Edits to a minibinder against Bullifex mannose-6-phosphate isomerase

The target is mannose-6-phosphate isomerase from Bullifex, possibly a single domain of it.

Target sequence: MVVDELKNIQKYEAILPALKDYKSYLYSECEDMNAFHSDSKKSTLIISKEGSCKLATTWREVKNSRDTTAVIILKEGEFALFLPGEKYLTKNCGKTIKFVLE

Starting binder sequence: LSSLKYLRLLERRFKKKGYRVIREDVDGVIYLNVYRNNKLAAVFAYDKKEGVMRIYIYDKSILD

Predicted starting complex, target first:
Amino acid sequence: MVVDELKNIQKYEAILPALKDYKSYLYSECEDMNAFHSDSKKSTLIISKEGSCKLATTWREVKNSRDTTAVIILKEGEFALFLPGEKYLTKNCGKTIKFVLE
Amino acid sequence: LSSLKYLRLLERRFKKKGYRVIREDVDGVIYLNVYRNNKLAAVFAYDKKEGVMRIYIYDKSILD
Repeated sequence: MVVDELKNIQKYEAILPALKDYKSYLYSECEDMNAFHSDSKKSTLIISKEGSCKLATTWREVKNSRDTTAVIILKEGEFALFLPGEKYLTKNCGKTIKFVLE
Repeated sequence: LSSLKYLRLLERRFKKKGYRVIREDVDGVIYLNVYRNNKLAAVFAYDKKEGVMRIYIYDKSILD
């Protein structure tokens, strides 16, 4: 999971070129989720347009088989990027848009 | 875009920019270690069993 201010998003084209034209991809408004989701092939870009959005991600540590969860508040004017296979959950979101990238 | 093709694209891109890039395969996880000035700047990790890509950026200058 990558989080930064939206004004910096162009720098991340270095790792994901699809970010150059992210607005051309399929998008929807974020809603409250009851379970973690992941996309095995596509990256997910989440942008907080107004207010904030509670984000969670979870993963399993390979060596210790421990489940770990990180929770953050995505602030207005911030984005979060989830790479393929990364799990995410959104709750209590203001105006927040999700783009599904290649 | 398969995760393996993506790692190879990143490897080529960072090498072209002059970074030292070391690829390792350890316990079913492929690591792409990117060095700047002999200091670890980023790691891209693909866990083949779980199908999960992870990124660790220690030096954001690699994004420039």

All structures and effects on binding described here are computed predictions, not measurements.

The first mutant changes K to Q at position 17, in the binder's helix. The starting design, which is the first incumbent, has no reliable pose, so K17 has no assignable contacts. The edit is predicted to leave binding about as it is. Q17 forms no lasting contact with the target, which may explain the indifference, and K17 stays.

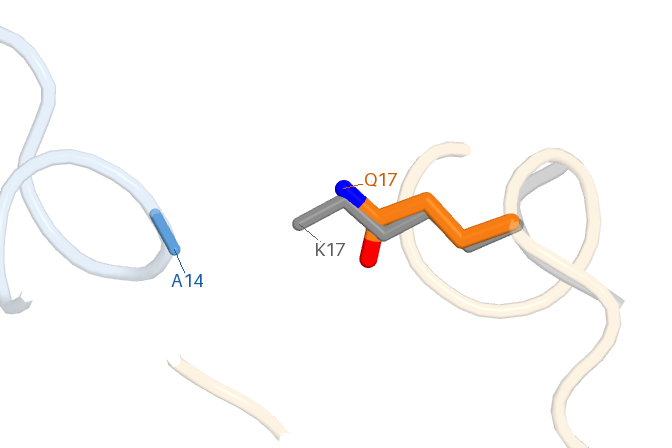
K to Q at position 17 near target A14, with the old side chain in gray, the new one in orange and target residues in blue. Only one of the repeated predictions is pictured each time, with dashes for its possible hydrogen bonds; the discussion ignores those that don't recur across predictions.

The next mutant changes D to L at position 47, in the binder's third strand, again with no known contacts to start from. The predicted outcome for engagement of the target is a loss. The mutant also lacks a dependable pose, so contacts cannot explain the result. D47 is kept.

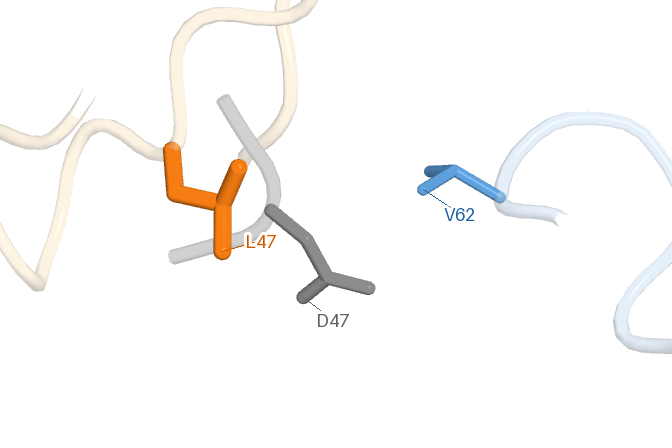
D to L at position 47, with target V62.

R to M at position 54 removes a positive charge from the fourth strand, whose placement on the target is likewise undefined. In the modelled complex, this mutant binds less favorably than the incumbent. Its pose remains uncertain and offers no explanation, and R54 stays.

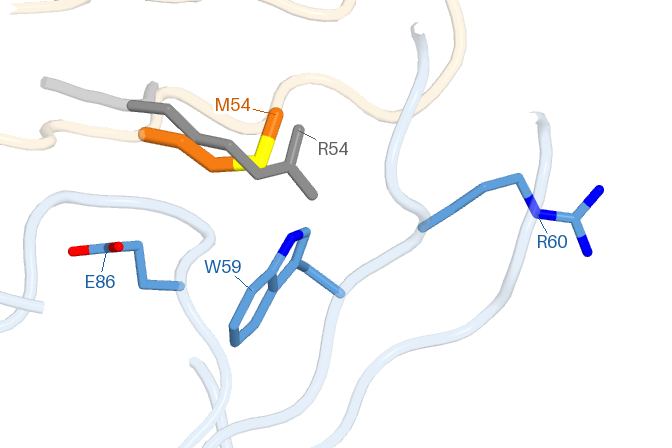
R to M at position 54, with target W59, R60 and E86.

V to S at position 52 alters the same strand, where V52 has no established partner. Predicted affinity improves over the incumbent. The binder now adopts a defined pose, with S52 against target G85. A small polar side chain may approach the exposed backbone of this glycine more easily than branched valine can. This mutant becomes the incumbent.

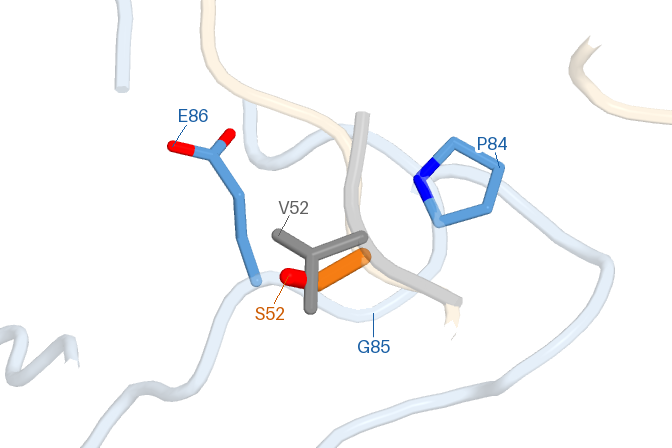
V to S at position 52, with target P84, G85 and E86.

K to M at position 60 replaces a binder loop residue that forms a salt bridge with target D4. For this mutant, computed affinity declines sharply. No reliable pose remains. Methionine has much of lysine's length but no charge, which suggests that the ion pair helps anchor the loop. K60 is retained.

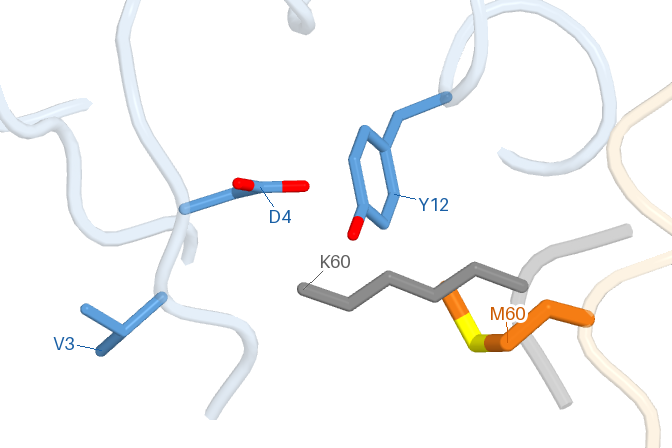
K to M at position 60, with target V3, D4 and Y12.

The next mutant combines two helix edits, Y to F at position 6 and R to N at position 13. Y6 lies against target I15 and hydrogen-bonds to its backbone, while R13 hydrogen-bonds to the backbone of target A14. With both edits included, the binder is expected to underperform the incumbent by a wide margin. The pose becomes uncertain. Phenylalanine lacks the hydroxyl and asparagine has less reach than arginine, so both bonds may be lost, but neither edit can be blamed alone. Neither is kept.

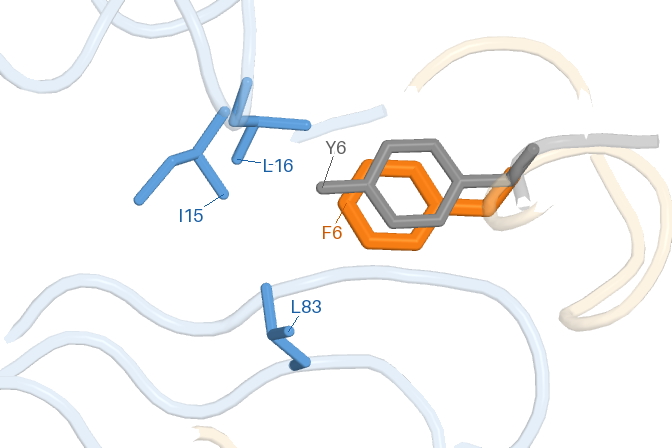
Y to F at position 6, with target I15, L16 and L83.

D to S at position 27 changes a binder loop residue that only grazes target V62. The edit is predicted to leave binding essentially unchanged. S27 touches V62 just as lightly, so the position appears peripheral. The incumbent keeps D27.

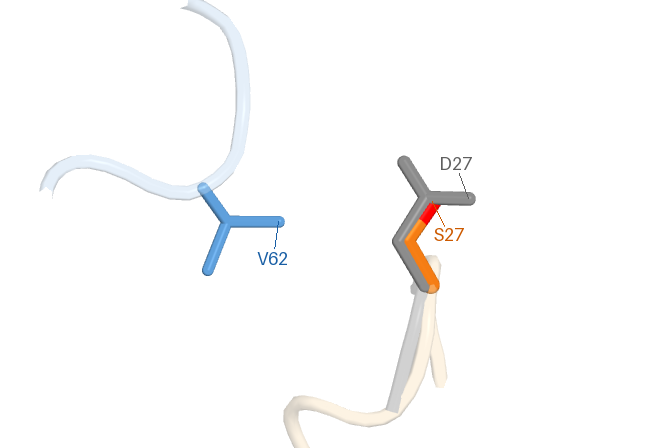
D to S at position 27, with target V62.

D to I at position 47 replaces an aspartate that, in the current incumbent, brushes target V62. The computed outcome for engagement of the target is a loss. The mutant has no settled pose. So slight a contact does not explain this, although the results with leucine and isoleucine together suggest that an aliphatic side chain is a poor substitute for the carboxylate. D47 stays.

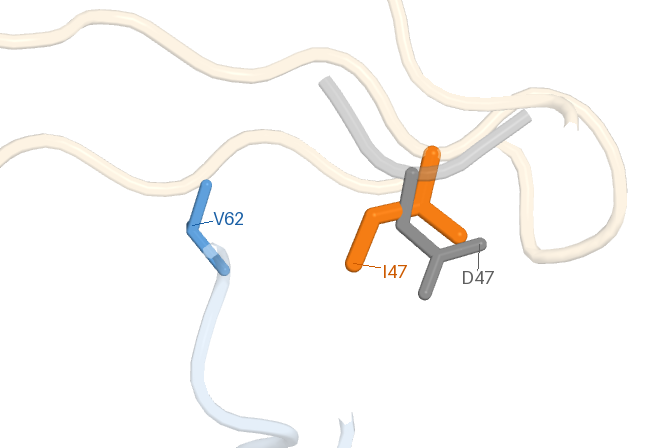
D to I at position 47, with target V62.

I to P at position 55 changes a fourth-strand residue that rests on target V2 and L83. In the modelled complex, this mutant binds far more favorably than the incumbent. P55 keeps both partners, and binder Y6 now also reaches L83. These contacts hardly account for so large a gain; the compact, rigid ring may let the strand and helix settle together on this hydrophobic patch. The edit is carried forward.

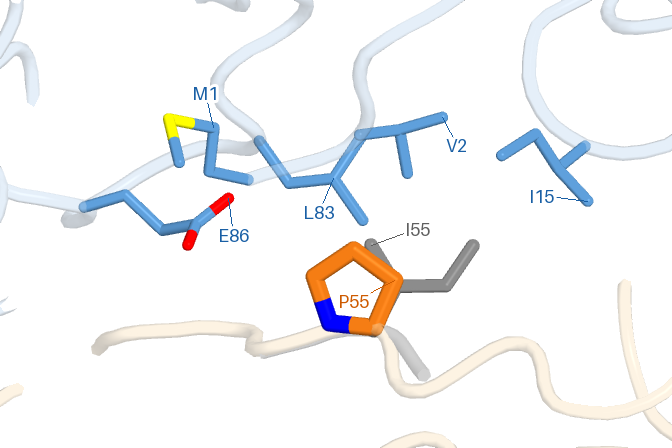
I to P at position 55, with target M1, V2, I15, L83 and E86.

L to E at position 63 replaces a residue in the binder's terminal loop that lies against target K11 and Y12. Predicted affinity is greatly diminished relative to the incumbent. The mutant has no dependable pose. Although glutamate could in principle pair with K11, the site probably favors nonpolar contact with the lysine's carbon chain and the tyrosine ring. L63 is retained.

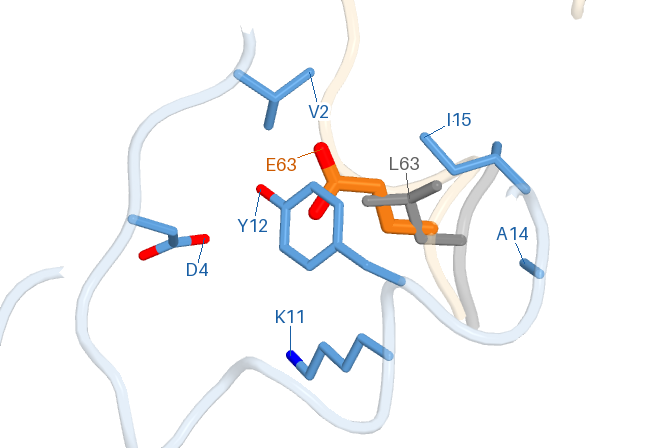
L to E at position 63, with the mutant laid onto the earlier design's pose beside target K11, Y12, A14 and I15.

The next mutant pairs M to F at position 53 with P to Y at position 55. M53 contacts target L83 and shares a main-chain hydrogen bond with target P84, while P55 sits on target V2 and L83. For this mutant, modelled affinity declines steeply. F53 keeps the contacts of M53 and adds packing on P84. Y55 spreads over target M1, V2, I15, L83 and E86 and hydrogen-bonds to the backbones of V2 and L81. Binder I57 gains contact with V2, but binder R54 loses its salt bridge to E86. The added bulk may displace the strand, though the two edits cannot be separated. Both are discarded.

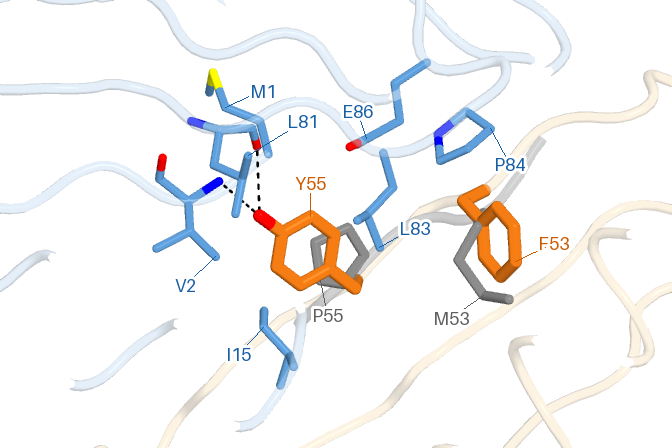
P to Y at position 55 and M to F at position 53, with target M1, V2, I15, L81, L83, P84 and E86.

R to G at position 54 removes a side chain that now lies against target W59 and E86 and forms a salt bridge with the latter. With this edit included, the binder is expected to fall far short of the incumbent. No reliable pose is found. Glycine can supply neither the packing nor the charge, and may also loosen the strand. R54 stays.

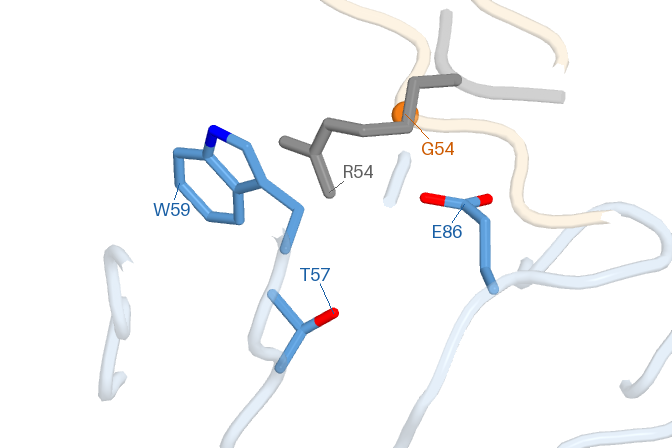
R to G at position 54, with target T57, W59 and E86.

L to F at position 9 changes a helix residue with no persistent target contact. The edit is predicted to strengthen binding. F9 rests on target P17, probably because the larger ring spans a gap that leucine cannot, and aromatic faces pack well against proline. This mutant becomes the incumbent.

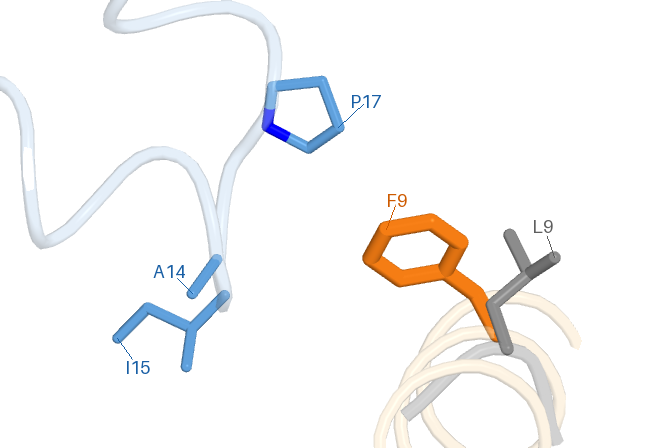
L to F at position 9, with target A14, I15 and P17.

L to F at position 10 alters the neighboring helix residue, which contacts target I15. The predicted outcome for engagement of the target is a loss. F10 touches both I15 and L83, and binder F9 gains I15, but binder Y6 loses its packing on I15 and L83 and its hydrogen bond to the I15 backbone. The new ring seems to crowd Y6 out of a shared site. L10 is kept.

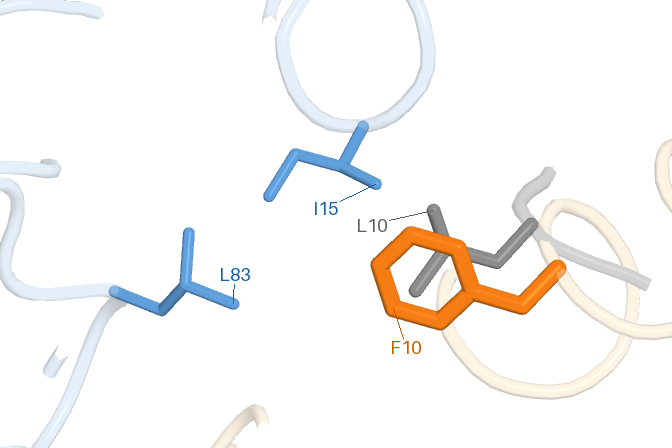
L to F at position 10, with target I15 and L83.

R to A at position 54 shortens the arginine that lies on target W59 and pairs with target E86. In the modelled complex, this mutant binds much less favorably than the incumbent. A54 only skims E86. Methionine, glycine and alanine all remove the charge and all fare worse, which suggests that the salt bridge matters, perhaps along with the packing on W59. R54 is retained.

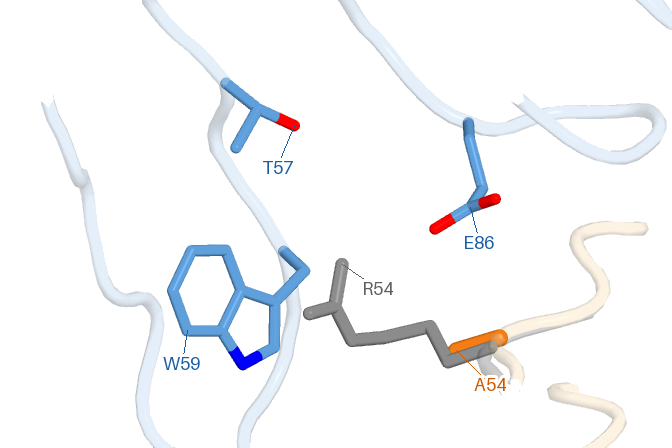
R to A at position 54, with target T57, W59 and E86.

The next mutant combines Y to L at position 6 with M to L at position 53. Y6 contacts target I15, L83 and P84 and hydrogen-bonds to the I15 backbone; M53 contacts L83 and makes the main-chain bond with P84. Predicted affinity improves over the incumbent. L6 gives up I15 and lies on target L16, L83 and P84, while L53 preserves the interactions of M53. Elsewhere, binder L1 gains a main-chain hydrogen bond with target K41, binder E50 a salt bridge with target K87, and binder I57 contact with target V2. The leucines may fit the hydrophobic patch more closely, but neither can be credited alone. The Y6 hydrogen bond is evidently dispensable in this combination, and both edits are kept.

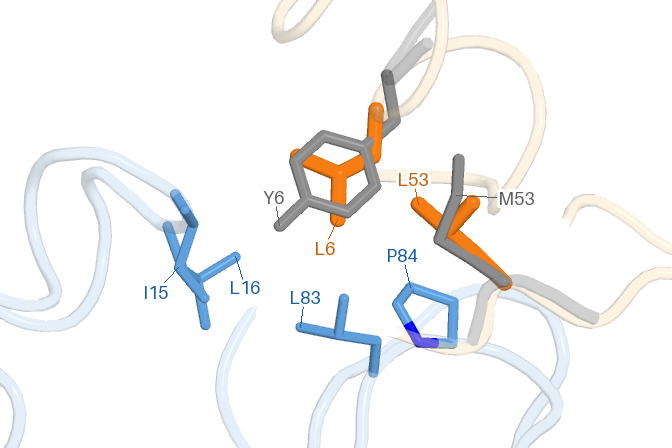
Y to L at position 6 and M to L at position 53, with target I15, L16, L83 and P84.

This last mutant is the best design overall, carrying L6, F9, S52, L53 and P55. It has a confidently modelled interface and is predicted to bind far better than the starting design.

Final binder sequence: LSSLKLLRFLERRFKKKGYRVIREDVDGVIYLNVYRNNKLAAVFAYDKKEGSLRPYIYDKSILD

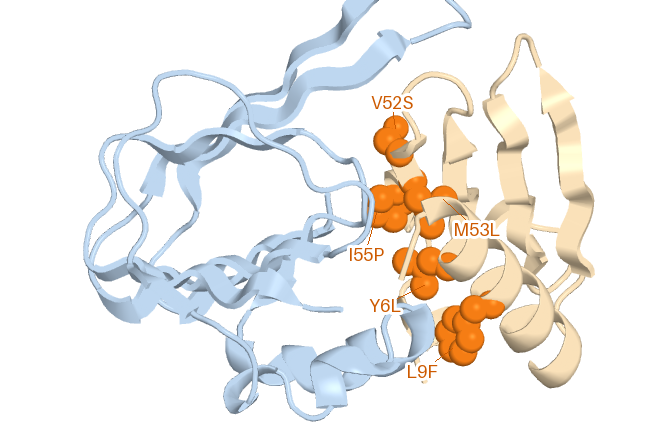
The whole final complex, with the target in pale blue, the binder in pale orange and side chains that differ from the start as orange spheres.

The predictions favor a binder that covers target V2, I15, L16, L83 and P84 with moderately sized nonpolar side chains: leucine at binder positions 6, 10 and 53, and proline at 55. They also favor an aromatic ring at position 9 for target P17, a small residue at 52 beside target G85, and a hydrophobic one at 63 against target K11 and Y12. In the final model, binder F14 and F44 add packing on I15, and binder R13 and L53 hydrogen-bond to the backbones of target A14 and P84.

Around this core, the predictions favor complementary charges, above all binder R54 for target E86 and binder K60 for target D4. Binder D47 and E50 pair with target R60 and K87 in the final model, although E50 is never varied. Positions 17 and 27 appear tolerant of the polar replacements tried. The changes to avoid are removing the charge at 47, 54 or 60, making 63 acidic, and placing aromatic bulk at 10 or at 53 and 55 together, where new contacts come at the expense of existing ones.